Researcher: The target is the molybdopterin synthase sulfur carrier subunit from Actinomycetota: MEQELRDDLDHGGARGTGALVRVRHFAAARAAAGVPEEELDLAGEVDLGAVVAELERRHGDRMARVLASVSFLVDGVAARGRDTPLPAVCSVDVLPPFAGG

The starting nanobody, numbered sequentially, is: QVQLQESGGGLVQPGGSLRLSCAASGDTSGIEMVGWYRQAPGHQRELVAVKGGEDVTDYTESVKGRFTISRDNARKMVYLQMNSLKPEDTAVYYCNAMRPVRPGSPGDAYVYWGQGTQVTVSS

Co-folded model of the target and the binder:
Amino acid sequence: MEQELRDDLDHGGARGTGALVRVRHFAAARAAAGVPEEELDLAGEVDLGAVVAELERRHGDRMARVLASVSFLVDGVAARGRDTPLPAVCSVDVLPPFAGG
Amino acid sequence: QVQLQESGGGLVQPGGSLRLSCAASGDTSGIEMVGWYRQAPGHQRELVAVKGGEDVTDYTESVKGRFTISRDNARKMVYLQMNSLKPEDTAVYYCNAMRPVRPGSPGDAYVYWGQGTQVTVSS
């Protein structure tokens, strides 16, 4: 049995068990985060909504307001909603809002 | 659909300059954000520059002050002027364009990519 060889509630499972997410911030998101990028180590089944929630927890209300208007790319592919599942290891680009801020 | 085609890559010596062009065709109405990404061998594709509107422009730190993104809507062109090139700028450069799925509906976008153009900075 392979149970003790895997980290339950950790990343590295076959699918949907945790995610290591490199988040790269641009424009207003960079200002709200105070850093150009950060790494999230999220447990369980991770979707883009979980990334949003963690960024809001780290950076507060300014980040929450910015994230309401940004676009996300997951490994270069546009996310269509916050229920987008994430790979176990991925990058998320937080891009500025459309139509001129 | 939108088609993007990059051009202007090539071999250049350190300290040199290149201007990349990205020609858009098809239905370009509603494209509100354009950008340039690059990918070196063994690395993830990374954002280099992004431009939304007149006041929404940003660059990755390693290219600030050296690279300039611009857009000519009448000609359906996006440009990247690259000055003071360094060997670390060597990569395939990709143009992208984004259209919101619905006007005023942030967070959702159609994203279009070009096929890429090689930039090599070497003696």
């Amino acid at each position: 049995m392979e149970q003790e060889l895997r980290d339950d509630l950790d990343h590295g499972g076959a699918r949907g068990t945790g995610a290591l997410v490199r988040v790269r911030h641009f424009a207003a998101a960079r200002a709200a985060a105070g850093v150009p990028e950060e790494e999230l180590d999220l447990a369980g089944e991770v979707d883009l909504g979980a990334v949003v929630a963690e960024l809001e927890r780290r950076h507060g209300d300014r980040m929450a307001r910015v994230l309401a208007s940004v676009s996300f790319l997951v490994d270069g592919v546009a996310a269509r909603g916050r229920d987008t599942p994430l790979p176990a290891v991925c990058s998320v680009d937080v891009l500025p809002p459309f139509a001129g801020g | 659909q939108v088609q993007l085609q990059e051009s202007g890559g090539g071999l250049v010596q350190p300290g040199g300059s290149l201007r990349l062009s990205c020609a858009a065709s098809g239905d370009t109405s509603g494209i509100e954000m354009v950008g340039w990404y690059r990918q070196a061998p063994g690395h993830q594709r990374e954002l280099v520059a992004v431009k939304g509107g007149e006041d929404v422009t940003d660059y990755t730190e390693s290219v600030k002050g050296r690279f300039t993104i611009s857009r000519d809507n009448a000609r359906k062109m996006v440009y990247l002027q690259m000055n003071s090139l360094k060997p670390e700028d060597t990569a395939v450069y990709y143009c992208n364009a984004m259209r919101p799925v619905r006007p005023g509906s942030p967070g959702d976008a159609y994203v279009y990519w070009g096929q890429g153009t090689q930039v090599t900075v070497s003696s």

All structures and binding effects here are computational predictions, not experimental measurements.

The first candidate carries V56W and D58L in the binder's CDR2. Val56 rests against target Pro96, while Asp58 hydrogen-bonds to the target's Ala27 backbone and forms a salt bridge with its Arg30. Should these edits be avoided?

Modeller: As a pair, yes: predicted binding drops, with no reliable placement on the target. Leucine cannot make aspartate's polar bonds, and tryptophan may be too bulky.

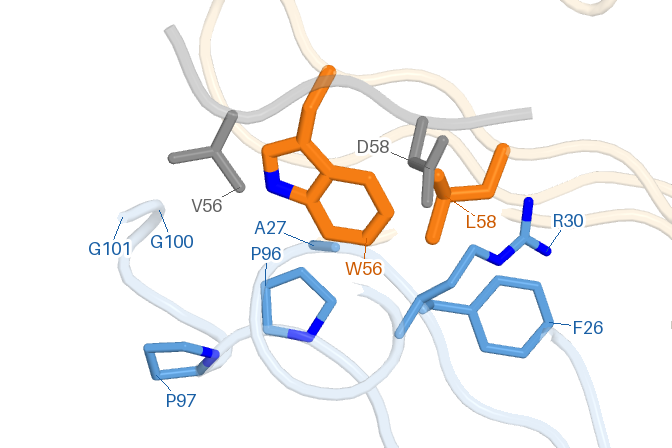
V56W and D58L near target Ala27, Arg30 and Pro96, with old side chains gray, new ones orange and target residues blue. In every panel, a dashed line is a polar contact in that particular model; the discussion ignores those that don't recur across predictions.

Researcher: Binder Glu32 touches target Phe98, and Gly107 has no steady partner. What do E32H and G107A do to affinity?

Modeller: They lower predicted affinity, leaving the binding mode uncertain. Losing the acidic side chain or glycine's flexibility could be responsible.

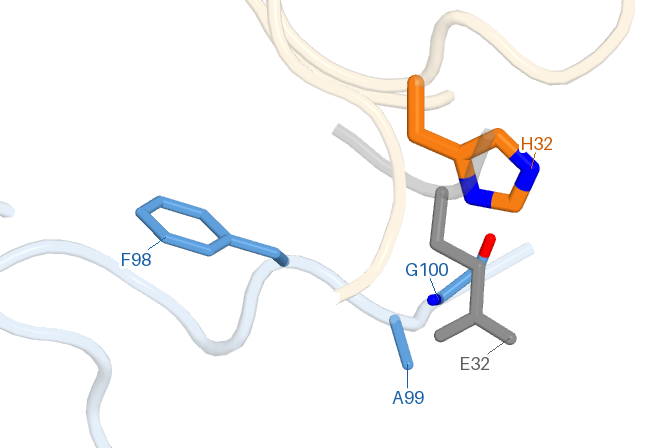
E32H beside target Phe98, Ala99 and Gly100.

Researcher: Assess whether V56N with D58T damages binding. The original residues meet target Pro96, Ala27 and Arg30.

Modeller: It does; modelled binding suffers, and no dependable arrangement emerges. Both replacements are polar but uncharged, so polarity alone may not substitute for the salt bridge.

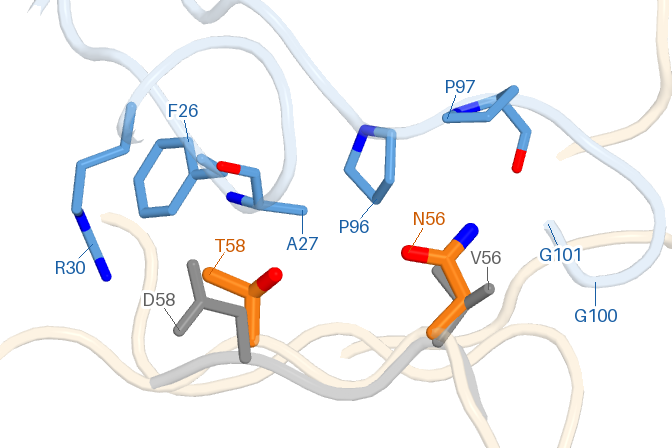
V56N and D58T, overlaid on the earlier pose, near target Ala27, Arg30 and Pro96.

Researcher: Binder Met33 lies against target Leu95, Pro96 and Phe98; Val101 grazes target Arg80. Sort M33V with V101Q: stronger binder, weaker binder or no change.

Modeller: Predicted weaker, with no clear docking position. Valine may be too short for the hydrophobic patch methionine covers, though V101Q could contribute.

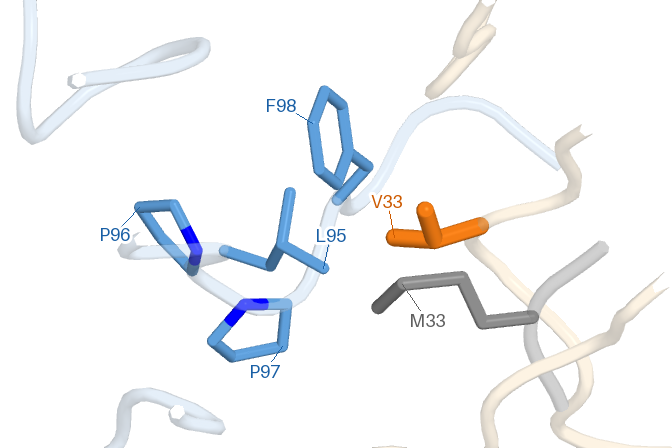
M33V beside target Leu95, Pro96 and Phe98.

Researcher: Can you tell me whether V56T with P100Y damages the interface? Val56 contacts target Pro96, and the binder's Pro100 contacts target Phe98.

Modeller: No, predicted binding holds about level. Thr56, shaped like valine, still meets Pro96. Tyr100 trades Phe98 for contact and a hydrogen bond with target Ser71, and binder Val50 reaches target Phe26. Gains and losses may cancel. The starting design remains the template.

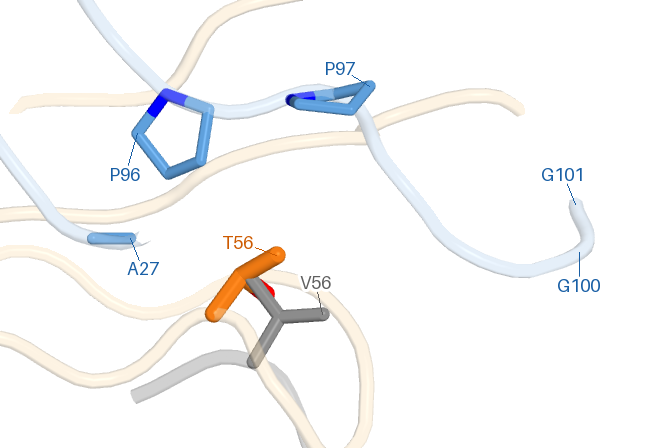
V56T near target Ala27, Pro96 and Pro97.

Researcher: In CDR3, Gly107 lacks a steady contact and Ala109 only brushes target Ala78 and Arg80. Should G107F with A109F be avoided?

Modeller: No, the pair greatly boosts predicted binding and becomes the template. Phe109 sits against target Ser71, Ala78 and Phe98, while Phe107 just skims Arg80. Binder Pro106 gains contact with target Val70 and a backbone hydrogen bond to Ser71, and binder Glu32 bonds to the target's Gly100 backbone. Binder Val111 and Trp113 lose their contacts with target Ala78 and Gly76. The rings probably cover surface the small residues left open and resettle the loop.

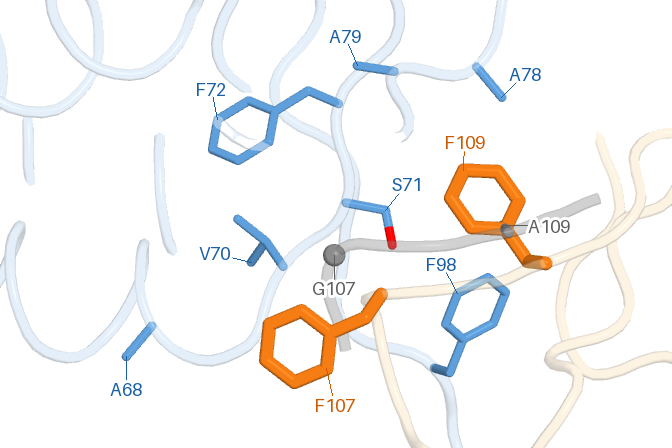
G107F and A109F among target Val70, Ser71, Ala78 and Phe98.

Researcher: Binder Ser105 hardly reaches target Phe98, and Tyr112 has no steady contact. What do S105D and Y112W do to affinity?

Modeller: They raise predicted affinity, and both enter the template. Neither new residue holds steady contact, so the effect may be indirect. Binder Phe107 now meets target Leu48 and Phe72, and Gln44 meets target Asp75, although Pro106 stops nestling against target Ser71.

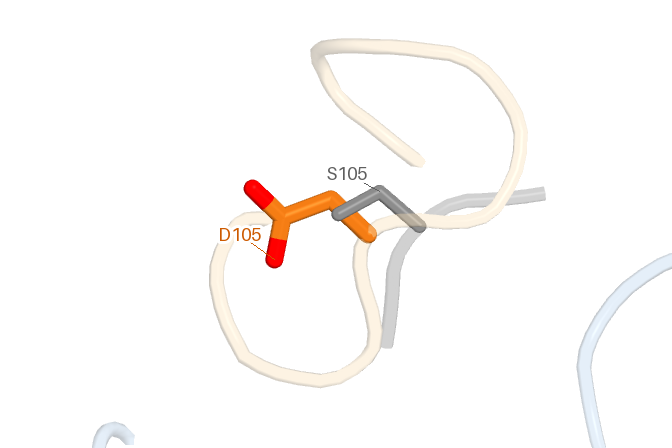
S105D, with no target residue close enough to be drawn.

Researcher: Assess whether M33Y with M98Y damages binding. Both binder methionines touch target Leu95 and Phe98, and Met33 also touches Pro96.

Modeller: It does; predicted binding suffers badly, without a trustworthy fit. Flexible methionines may mould to this patch in a way rigid tyrosines cannot.

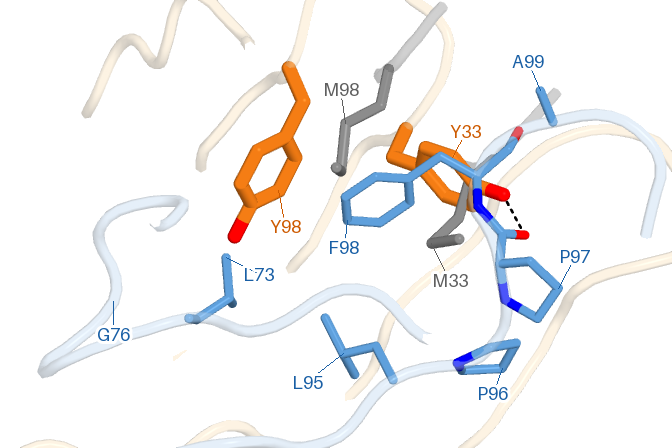
M33Y and M98Y near target Leu95, Pro96 and Phe98.

Researcher: Which bin suits V56L with D58E: stronger, weaker or unchanged? Val56 meets target Pro96; Asp58 touches target Phe26 and bonds with Ala27 and Arg30.

Modeller: Much weaker in the prediction, and the binder finds no definite position. Glutamate keeps the charge, so the site may need aspartate's exact reach, unless the larger Leu56 is responsible.

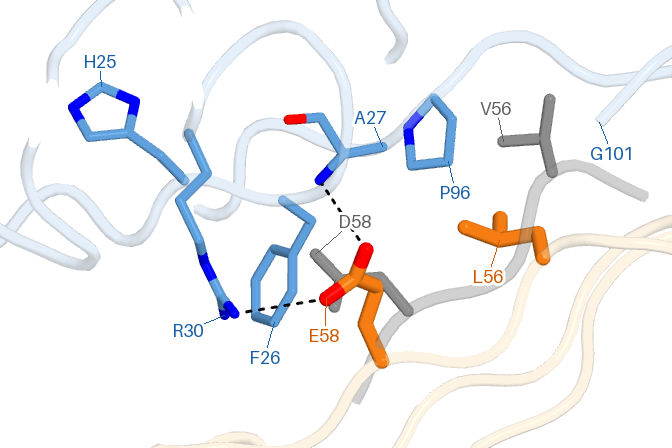
V56L and D58E near target Phe26, Ala27, Arg30 and Pro96.

Researcher: Binder Phe107 now contacts target Leu48, Phe72 and Ala79 through Arg82. Phe109 touches target Ala78, Arg80 and Phe98, with a backbone hydrogen bond to Arg80. Would F107I with F109V damage the interface?

Modeller: Yes, binding is expected to suffer severely. Ile107 retains only Gly81 and Arg82, and Val109 only Phe98. Binder Glu32 loses a hydrogen bond to target Ala99, and Gln44 leaves target Asp75. Smaller branched side chains apparently cannot span what the rings cover.

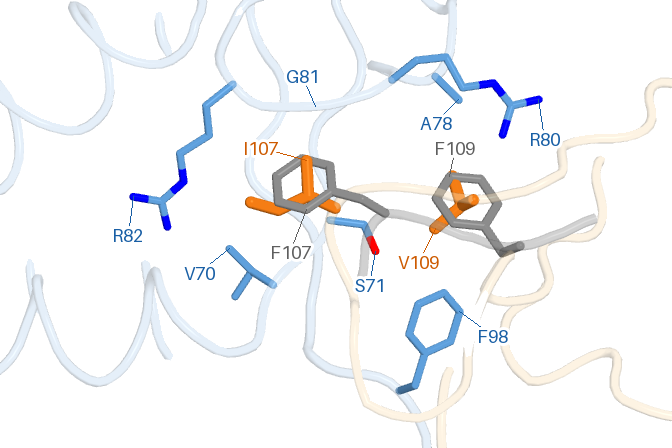
F107I and F109V near target Arg80, Gly81, Arg82 and Phe98.

Researcher: Should D105S with F109M be avoided? Binder Asp105 has no steady partner; Phe109 meets target Ala78, Arg80 and Phe98.

Modeller: Yes, computed binding drops sharply. Ser105 stays unengaged. Met109 touches target Ser71, Ala78 and Phe98 but loses Arg80, including the backbone bond, and binder Gln44 shifts from target Asp75 to Ser91. The ring may help position the backbone, though reverting position 105 may also cost something.

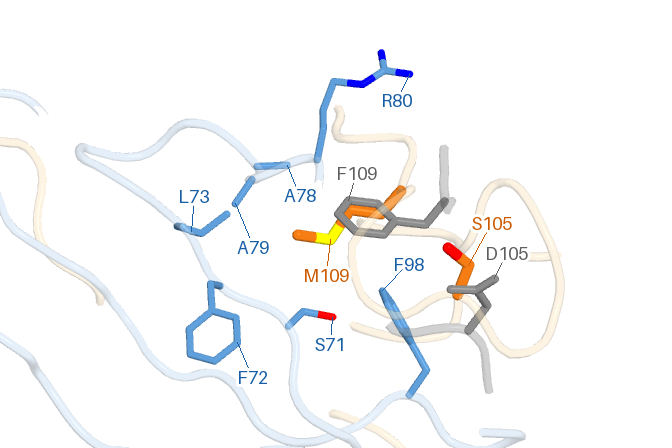
D105S and F109M, with target Ser71, Ala78, Arg80 and Phe98.

Researcher: Binder Val50 touches target Pro96, while Glu54 makes no lasting contact. What do V50Y and E54L do to affinity?

Modeller: They lower predicted affinity greatly, and the placement becomes unreliable. Tyrosine may overcrowd the space beside Pro96; Leu54's share is unclear.

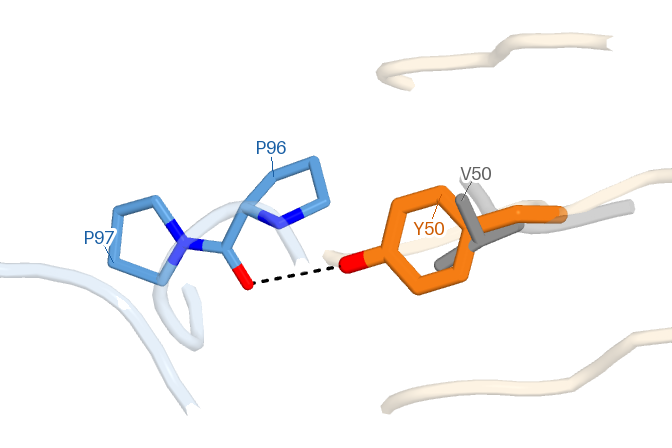
V50Y beside target Pro96 and Pro97.

Researcher: Assess F107L with F109H for damage to binding. The binder's rings cover target Leu48, Phe72, Ala78 through Arg82, and Phe98.

Modeller: Modelled binding suffers heavily, with no convincing complex. Leucine is hydrophobic but not flat, and histidine is flat but smaller and more polar. This surface may need size, flatness and hydrophobicity together.

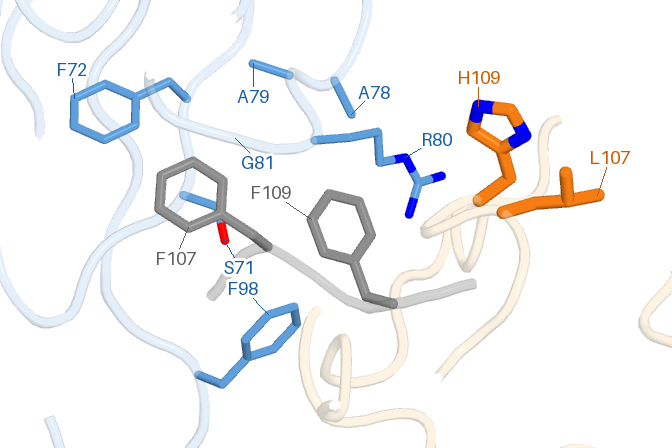
F107L and F109H, overlaid on the earlier pose, near target Phe72, Ala78, Arg80 and Phe98.

Researcher: Binder Gly52 has no steady contact, and Val111 grazes target Arg80. Is G52A with V111I stronger, weaker or unchanged?

Modeller: Predicted stronger, so both join the template. Ala52 reaches target Pro96, while Ile111 still only grazes Arg80. The added methyl at 52 plausibly fills a small gap, but the edits' contributions cannot be separated.

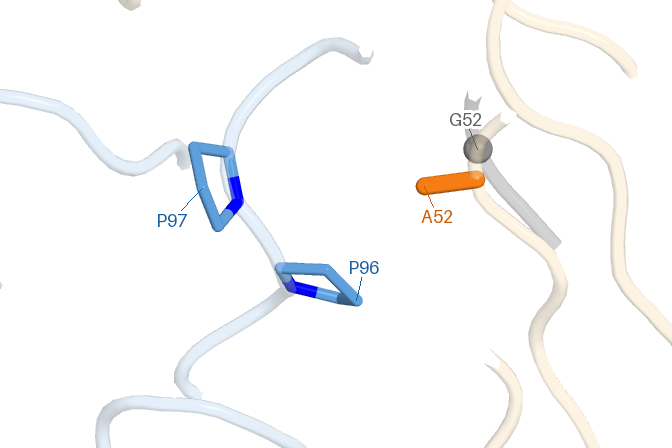
G52A beside target Pro96 and Pro97.

Researcher: Would V50W with D58E damage the interface? Val50 rests on target Pro96, and Asp58 engages target Phe26, Ala27 and Arg30.

Modeller: Yes, predicted binding falls steeply, and the orientation is uncertain. A large ring at 50 and glutamate at 58 have each appeared in an unfavorable pair before, so crowding, altered reach or both could explain it.

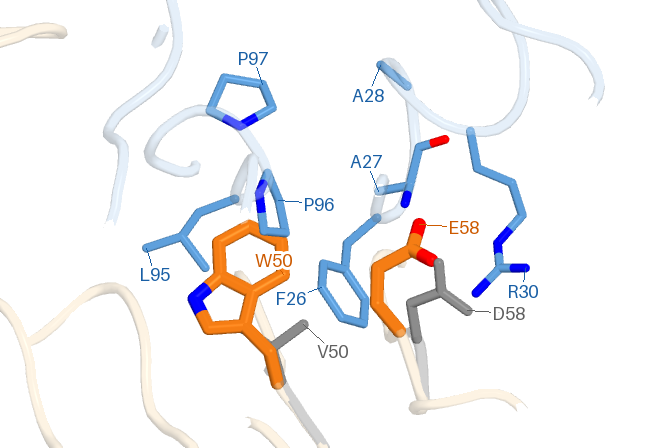
V50W and D58E, overlaid on the earlier pose, near target Phe26, Ala27, Arg30 and Pro96.

Researcher: Binder Phe107 spans target Leu48, Phe72 and Ala79 through Arg82; Phe109 meets target Ser71, Ala78, Arg80 and Phe98. Both backbones hydrogen-bond to Arg80. Should F107G with F109I be avoided?

Modeller: Yes, expected binding drops a long way. Gly107 only skims target Val70, Ser71, Ala79 and Arg80, and Ile109 keeps just Ala78 and Phe98. Both Arg80 bonds vanish, as do binder Glu32's bonds to target Ala99 and Gly100 and Gln44's to target Asp75. Removing the rings seems to loosen the wider interface.

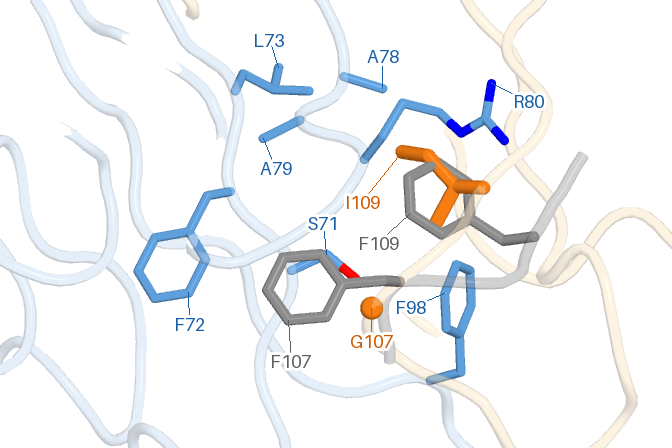
F107G and F109I near target Ser71, Ala78, Arg80 and Phe98.

Researcher: Which design is best overall?

Modeller: The template carrying G52A, S105D, G107F, A109F, V111I and Y112W. It is predicted to bind far better than the start, with a confidently modelled interface: QVQLQESGGGLVQPGGSLRLSCAASGDTSGIEMVGWYRQAPGHQRELVAVKAGEDVTDYTESVKGRFTISRDNARKMVYLQMNSLKPEDTAVYYCNAMRPVRPGDPFDFYIWWGQGTQVTVSS

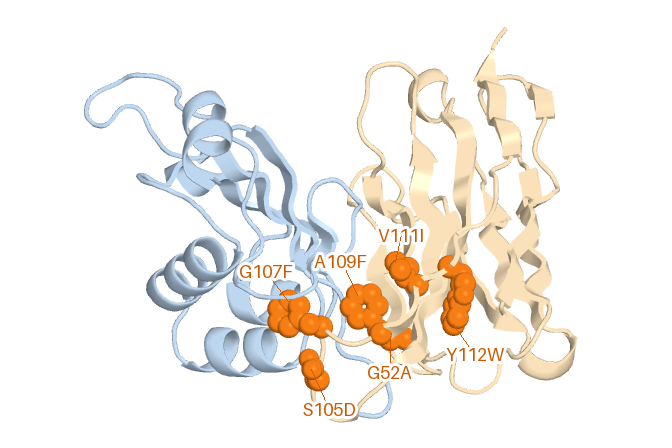
The whole final complex, target pale blue and binder pale orange, with side chains that differ from the start as orange spheres.

Researcher: What does this target want from a binder?

Modeller: With the caveat that every edit came paired, the predictions favor phenylalanines at binder positions 107 and 109. These cover target Leu48, Phe72, Ala78 and Phe98, with their backbones bonded to Arg80. Asp105 and Trp112 may support that loop indirectly.

Around target Leu95, Pro96 and Phe98, they favor flexible methionines at 33 and 98 and compact residues at 50, 52 and 56. Binder Asp58 suits target Ala27 and Arg30, and Glu32 suits the target backbone at Ala99 and Gly100.

They argue against smaller or more polar residues at 107 and 109, bulky rings crowding target Pro96, and replacing Asp58, even with glutamate.